Side-chain choices in a minibinder for a bacterial ferredoxin-type protein

How does a small helical protein grip a surface where greasy side chains lie among charged groups and exposed backbone? Covering hydrocarbon is generally favorable, but a polar group stripped of water needs a new partner. That is the problem posed by this target, a bacterial 4Fe-4S ferredoxin-type domain-containing protein.

The target sequence: MAKAKGDIVINIEKCKGCELCVAACPQDTLEQAKKVNTKGYLYIVKINDECTGCTNCALVCPEGAITVYRETGRKKEPVAKITNVQKDITVTVEE

The starting minibinder, 63 residues long: SMDDMYMRRFLLLLRIVVEDKEVARKYEPEFDRLADILENSDSPDNRKIARKIRKLYNKVLNG

Here is the predicted structure of the unmutated complex.
Amino acid sequence: MAKAKGDIVINIEKCKGCELCVAACPQDTLEQAKKVNTKGYLYIVKINDECTGCTNCALVCPEGAITVYRETGRKKEPVAKITNVQKDITVTVEE
Amino acid sequence: SMDDMYMRRFLLLLRIVVEDKEVARKYEPEFDRLADILENSDSPDNRKIARKIRKLYNKVLNG
Repeated sequence: MAKAKGDIVINIEKCKGCELCVAACPQDTLEQAKKVNTKGYLYIVKINDECTGCTNCALVCPEGAITVYRETGRKKEPVAKITNVQKDITVTVEE
Repeated sequence: SMDDMYMRRFLLLLRIVVEDKEVARKYEPEFDRLADILENSDSPDNRKIARKIRKLYNKVLNG
């Protein structure tokens, strides 16, 4: 049976390298890079194509750096994004 | 599902407790309760995540 297919986008300049998302990913899609962003943080990158769109990484990111997408055949739709500075979590499940 | 609800609460709680050791101490009982639930989940993914996050949490408390 085909597993759900998702994707993520990481804003590496917002990322402070706390690795919470790495711990939260059941597919081990995420890893700390060996490079720093312009602020000196070892940011997180996607290292495989196994993301299922589960949204764990976006939920746990304190910087709101991660947007999660889920594929529905022909299109990729955002399913989770943390969009404010102070802890409002907005989960978009409009599909 | 109940596991999805527990995982979501666990991750949101983790997010706030890693900001401050005092906050981490305050919520330690709830964190430990959720971690125990997820470590005993039927889902191998949930058990894996719970163990990884418990390690991270202990570093916050003891760092």

None of these binders has been made or tested; structures and outcomes alike are computed. Each trial alters the reference, meaning the best design so far, and is compared with it.

Problem: Does R15D make the binder stickier to the target?

Solution: No, it is predicted to be far less sticky. Arg15, in the binder's first helix, lies against target Val60, Pro62 and Ile82. With aspartate, no reliable bound arrangement emerges. A short, negative side chain probably cannot cover this nonpolar patch as arginine's long stem does. Arg15 stays.

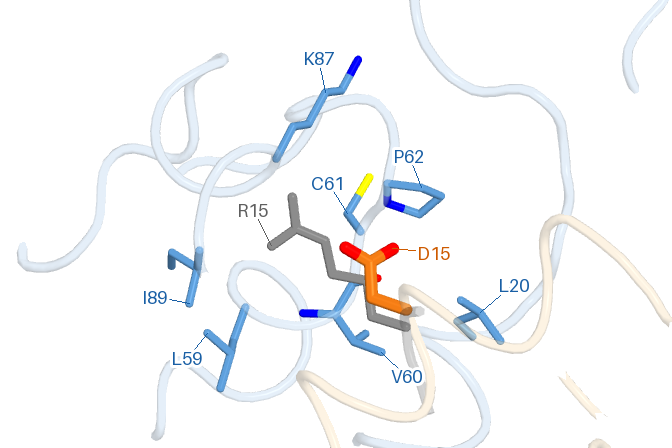
R15D near target Val60 and Pro62, with the old side chain gray, the new one orange and target residues blue. In every panel, a dashed line is a polar contact in that particular model; the description keeps to bonds found in a majority of the models.

Problem: Does K52L make this a better binder?

Solution: No, a worse one is predicted. From the binder's third helix, Lys52 rests on target Ala23, hydrogen-bonds to the backbone of Val22 and forms a salt bridge with Asp28. Leucine only grazes Ala23, and the binder shifts. Losing those polar links is the likely cost, and the reference keeps lysine.

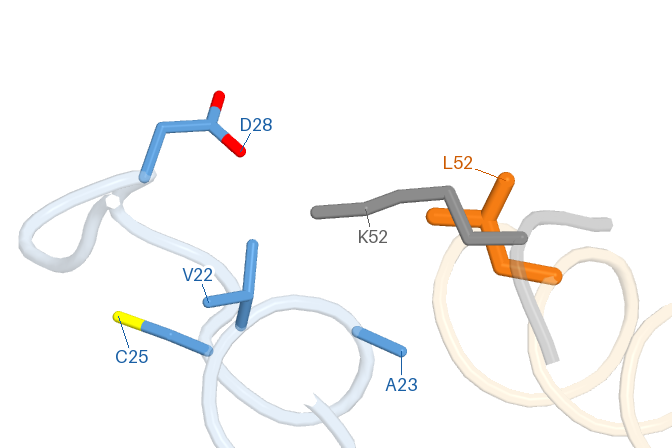
K52L beside target Val22, Ala23 and Asp28.

Problem: True or false: L11G strengthens binding to the target.

Solution: False; predicted binding gets weaker. Leu11, in the binder's first helix, nestles against target Ala24, Asn56 and Val60, whereas glycine merely brushes Leu59 and Val60. The binder moves, its Met7 reaching target Asn56 and its Leu14 leaving target Val60. Glycine presumably leaves a gap and may loosen the helix, so Leu11 remains.

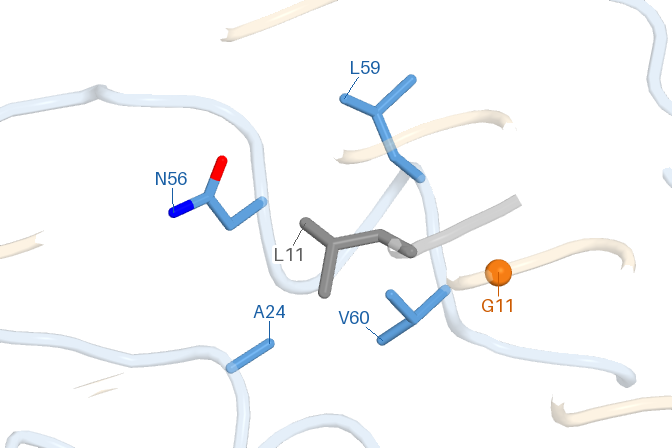
L11G with target Ala24, Asn56, Leu59 and Val60.

Problem: Is the binder stickier with R15Y?

Solution: No, it is modelled as less sticky. Tyrosine keeps target Pro62 and adds Cys61, but gives up arginine's contacts with Val60 and Ile82. Binder Leu11 gains target Leu59. A rigid ring may follow this surface less well than a flexible chain, and the change is dropped.

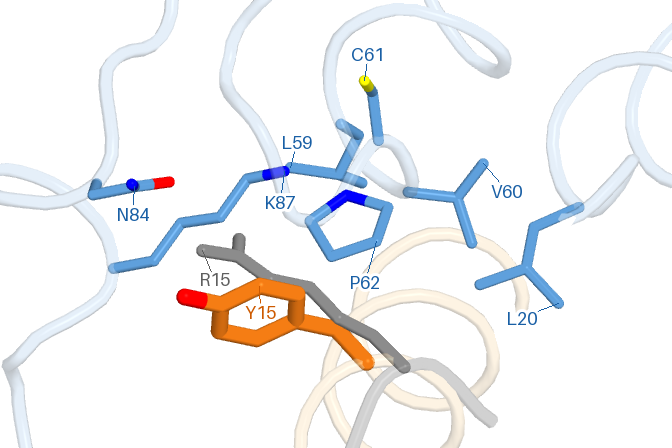
R15Y near target Val60, Cys61 and Pro62.

Problem: Does R15K make a better binder?

Solution: No, the prediction is about the same. Lysine loses target Ile82 but still covers Val60 and Pro62, and it hydrogen-bonds to the backbone of Leu59, a residue that binder Leu11 now also meets. Another long, flexible, positive side chain seems an adequate substitute. The reference keeps Arg15.

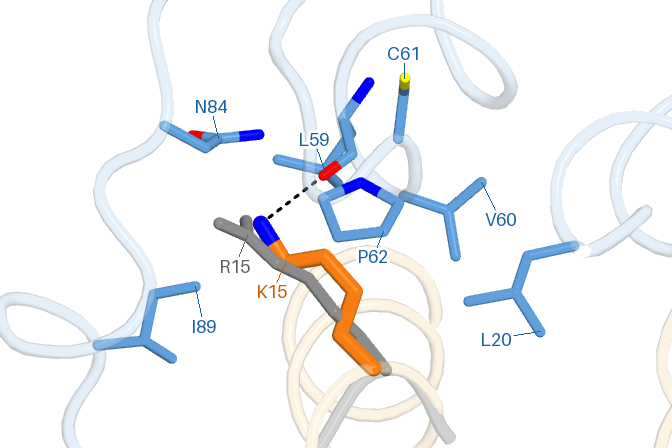
R15K beside target Leu59, Val60 and Pro62.

Problem: True or false: L11K strengthens binding.

Solution: False; computed binding gets far weaker. Leucine's seat on target Ala24, Asn56 and Val60 gives way to a complex too uncertain to interpret. Placing a charge on this largely nonpolar spot is a plausible cause. The reference is unchanged.

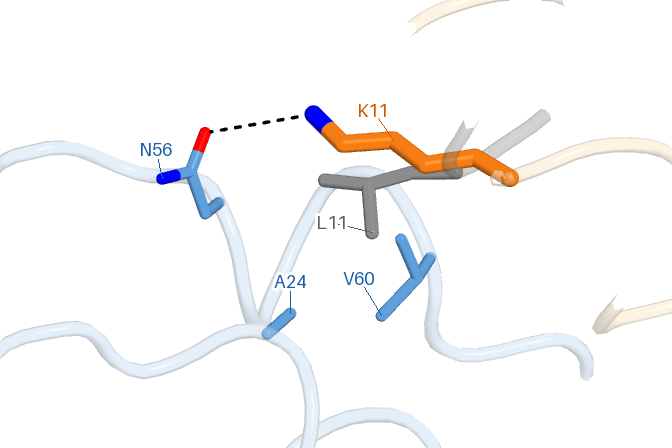
L11K with target Ala24, Asn56 and Val60.

Problem: Does R15W make the binder stickier?

Solution: No, it is expected to be less sticky. Tryptophan holds target Pro62 but trades Val60 and Ile82 for Val85. Binder Leu14 also loses target Val60, and binder Leu11 moves from target Ala24 to Leu59. As with tyrosine, a ring appears less suitable than a slender positive chain, and Arg15 stays.

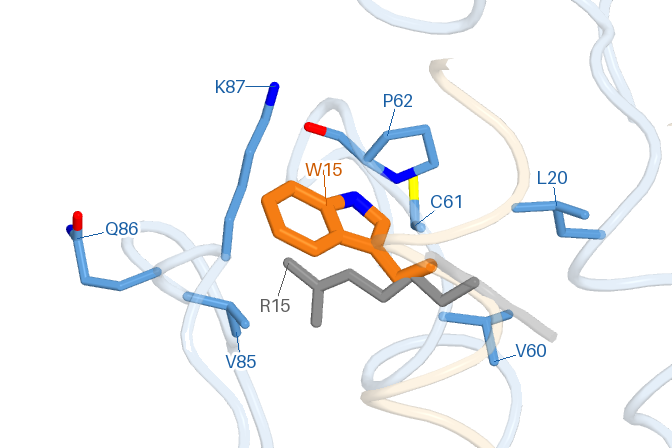
R15W near target Val60, Pro62 and Val85.

Problem: Does E19L make this a better binder?

Solution: No, it is predicted to be little different. Glu19, in the binder's first helix, only skims target Pro62, while leucine settles against it. Hydrocarbon suits a proline ring, but the added contact brings no clear benefit and the change is not kept.

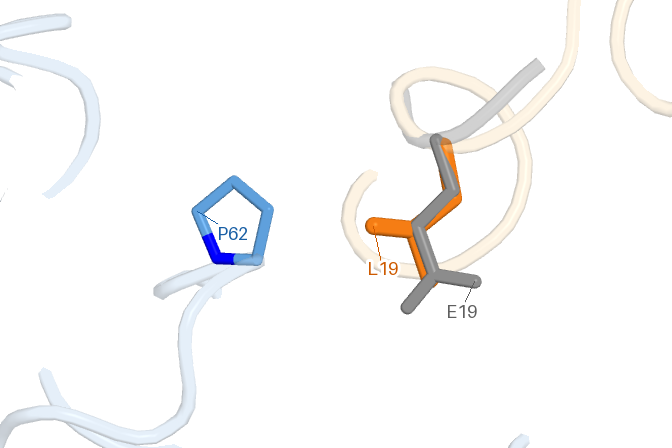
E19L beside target Pro62, with the old binder overlaid on the new pose.

Problem: True or false: I49V strengthens binding to the target.

Solution: True, predicted binding improves. In the binder's third helix, the smaller valine sits on target Ala24 and Pro26 just as isoleucine does. Binder Leu11 exchanges target Ala24 for Leu59, binder Lys48 gains target Pro26, and binder Arg15 loses target Pro62. These mixed shifts do not clearly explain the gain. The Val49 design becomes the reference.

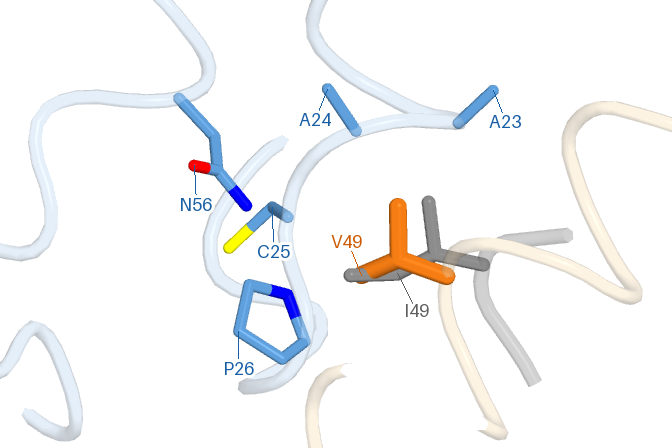
I49V with target Ala24 and Pro26.

Problem: Does L11Y make the binder stickier?

Solution: No, it is computed to be far less sticky. Tyrosine keeps leucine's contacts with target Asn56, Leu59 and Val60, adds Ala24 and hydrogen-bonds to Asn56, while binder Arg8 loses target Leu59. The contacts hardly account for so large a drop, though the ring may be too bulky here. Leu11 is retained.

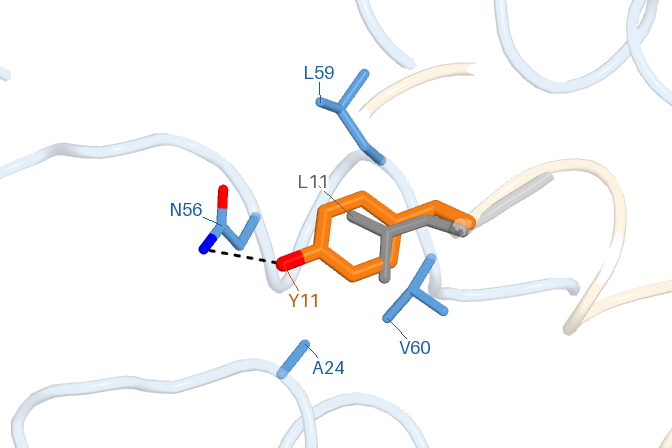
L11Y near target Ala24, Asn56, Leu59 and Val60, with the old binder overlaid on the new pose.

Problem: Do E19I, V23Y and V60Y together make a better binder?

Solution: Yes, they are predicted to. None of the replaced residues touches the target consistently. Now binder Ile19 leans on target Pro62, and Tyr23, in the binder's second helix, lies along target Lys87. Tyr60, in its third helix, meets target Leu20 and hydrogen-bonds to the backbone of target Cys18. Binder Arg15 and Val18 also gain target Pro62 and binder Asp20 reaches target Lys87, although binder Lys48 slips off target Pro26. A broader interface probably helps, but no single change can be credited. All three enter the reference.

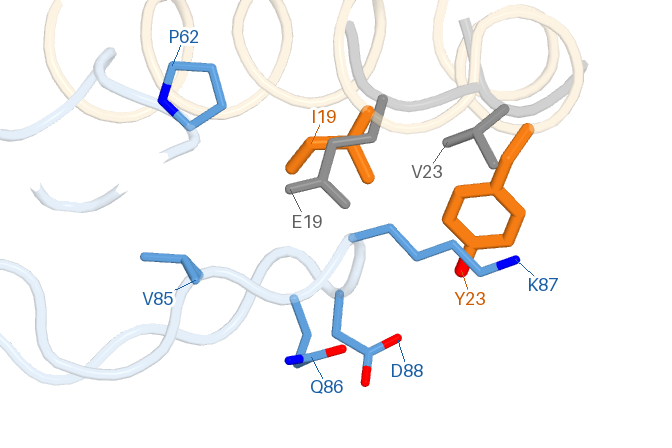
E19I and V23Y near target Pro62 and Lys87, with the old binder overlaid on the new pose.

Problem: True or false: combining L12R, L13Y and I19V strengthens binding.

Solution: False; modelled binding gets weaker. All three lie in the binder's first helix. Arg12 keeps leucine's faint contacts with target Leu59 and Val91 but not Ile89, and position 13 has no lasting contact either way. Val19 scarcely reaches target Pro62, which Ile19 covers. Binder Arg15 loses target Cys61, and binder Asp20 loses its salt bridge to target Lys87. A looser hold on these loops may be responsible, but the changes cannot be separated. None is kept.

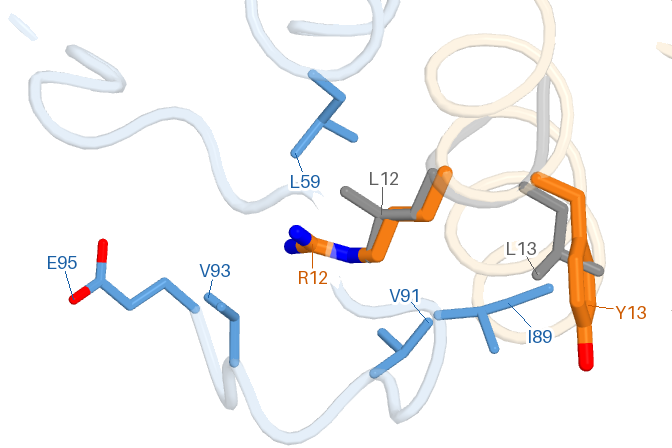
L12R and L13Y with target Leu59, Ile89 and Val91.

Problem: Do D4E, L14A and V18F make the binder stickier?

Solution: No, this first-helix combination is predicted to be less sticky. Binder position 4 makes no steady contact before or after. Ala14 only brushes target Leu20 and Val60, where leucine sits firmly, and binder Phe18 keeps valine's contact with target Leu20 but loses Pro62. Binder Asp20 parts from target Lys87, and binder Tyr60 from target Leu20. This trial alone cannot assign the blame, and the reference stands.

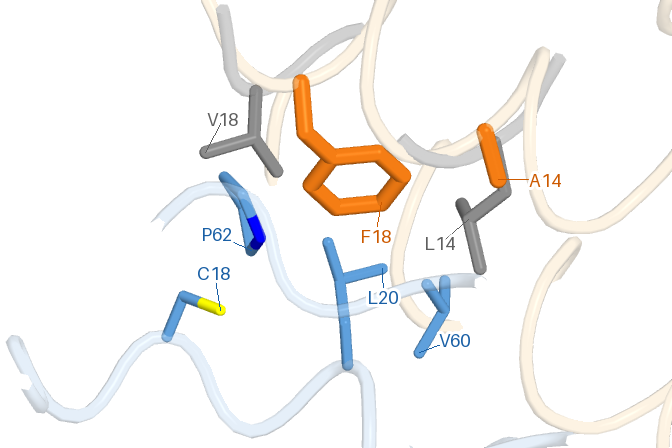
V18F and L14A near target Cys18, Leu20, Val60 and Pro62.

Problem: Do R9L, R15Y and K52Y make a better binder?

Solution: No, a far worse one is predicted. In the binder's first helix, Leu9 grazes target Val93 where arginine has no stable contact, and Tyr15 preserves contacts with target Val60, Cys61 and Pro62. Binder Tyr52 keeps target Ala23 but forfeits the salt bridge to Asp28 and the hydrogen bonds to the backbones of Val22 and Cys25. Binder Asp20 and Tyr23 both lose target Lys87. The earlier single changes make positions 15 and 52 likely contributors, and the set is dropped.

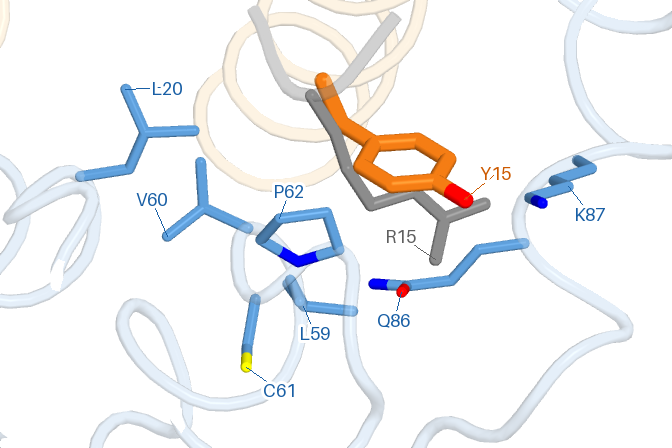
R15Y beside target Val60, Cys61 and Pro62.

Problem: True or false: L14A alone strengthens binding.

Solution: True, computed binding improves. Alanine gives up most of leucine's contact with target Leu20 and Val60, yet binder Leu12, Val18 and Ile53 gain target Leu59, Cys18 and Leu20, respectively. Binder Arg15 loses target Cys61, and binder Lys52 loses its hydrogen bonds to the target backbone. Less bulk may let neighboring side chains settle better, and Ala14 joins the reference. The earlier setback involving L14A therefore probably reflects V18F, D4E or the combination.

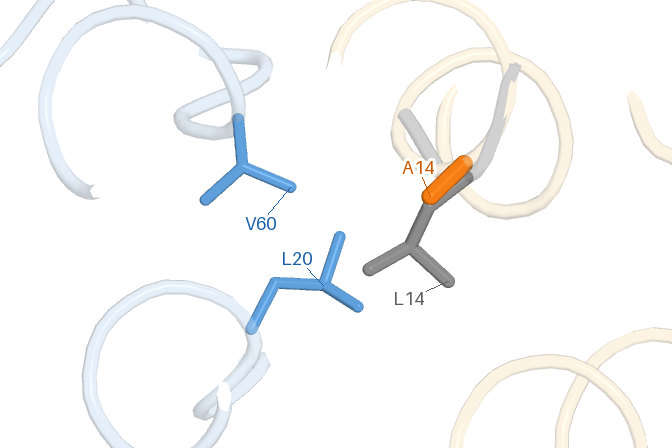
L14A with target Leu20 and Val60.

Problem: Does I53K make the binder stickier?

Solution: No, it is expected to be far less sticky. Ile53, in the binder's third helix, covers target Leu20, Ala23 and Ala24. Lysine keeps the alanines but replaces the nonpolar contact with Leu20 by a hydrogen bond to its backbone. Binder Leu56 and Tyr60 no longer rest on target Glu19 and Cys18, respectively. The new bond probably cannot repay the cost of burying a charge. Ile53 stays.

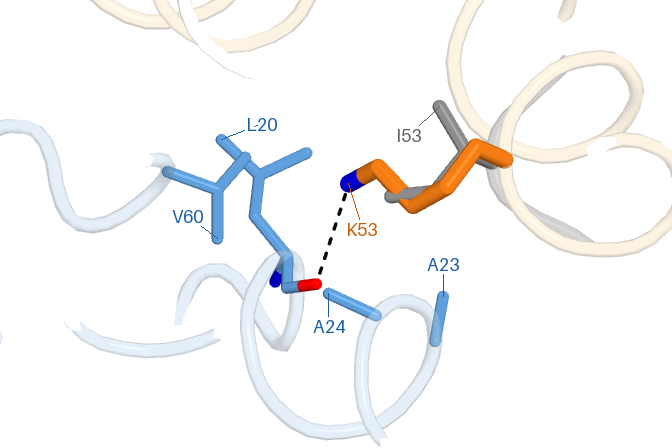
I53K near target Leu20, Ala23 and Ala24.

Problem: Does V18H make this a better binder?

Solution: No, it is modelled as a worse one. From the binder's first helix, histidine touches target Cys18, Leu20 and Pro62 as valine does, but binder Ile19 loses target Pro62. A larger, more polar ring may suit this greasy patch poorly and displace its neighbor. Val18 remains.

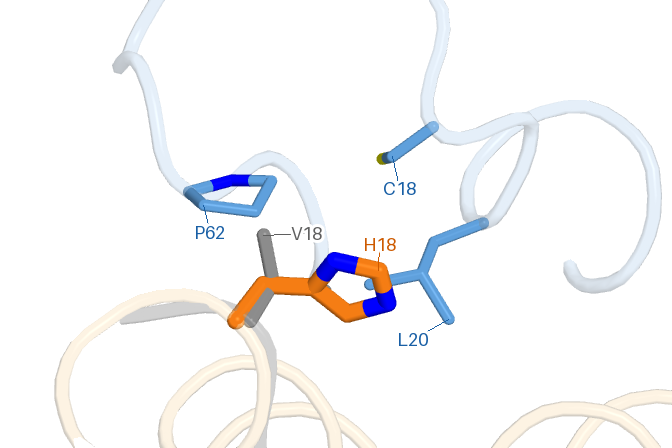
V18H beside target Cys18, Leu20 and Pro62.

The best design of the series carries L14A, E19I, V23Y, I49V and V60Y. It is predicted to bind far better than the start, and its interface is modelled with confidence.

Its sequence: SMDDMYMRRFLLLARIVVIDKEYARKYEPEFDRLADILENSDSPDNRKVARKIRKLYNKYLNG

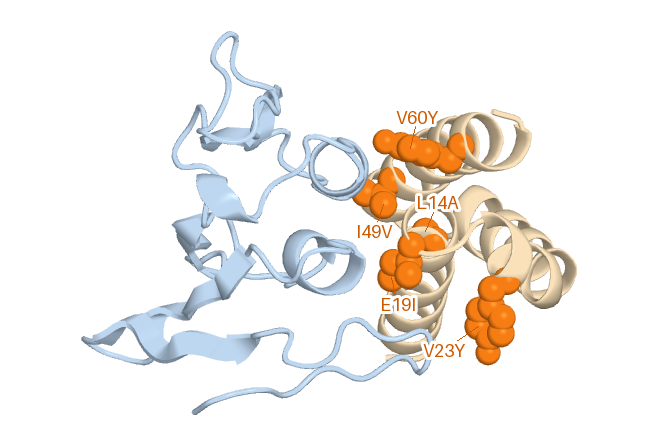
The whole final complex, with the target pale blue, the binder pale orange and side chains that differ from the start as orange spheres.

What does this target want from a binder? The predictions favor a center of modestly sized hydrocarbon side chains: binder Leu11 on target Asn56, Leu59 and Val60; binder Val18 on target Cys18, Leu20 and Pro62; and binder Ile53 on target Leu20, Ala23 and Ala24. Smaller is preferred at binder positions 14 and 49, where alanine and valine outdo leucine and isoleucine.

Around that center, they favor arginine or lysine at binder position 15, over target Val60, and binder Lys52 paired with target Asp28. Binder Ile19, Tyr23 and Tyr60 are favored as a group, reaching target Pro62, Lys87 and Cys18, respectively. The choices to avoid in the binder, by these predictions, are lysine at 11 or 53, glycine or tyrosine at 11, aspartate or aromatic rings at 15, histidine at 18 and giving up the positive charge at 52.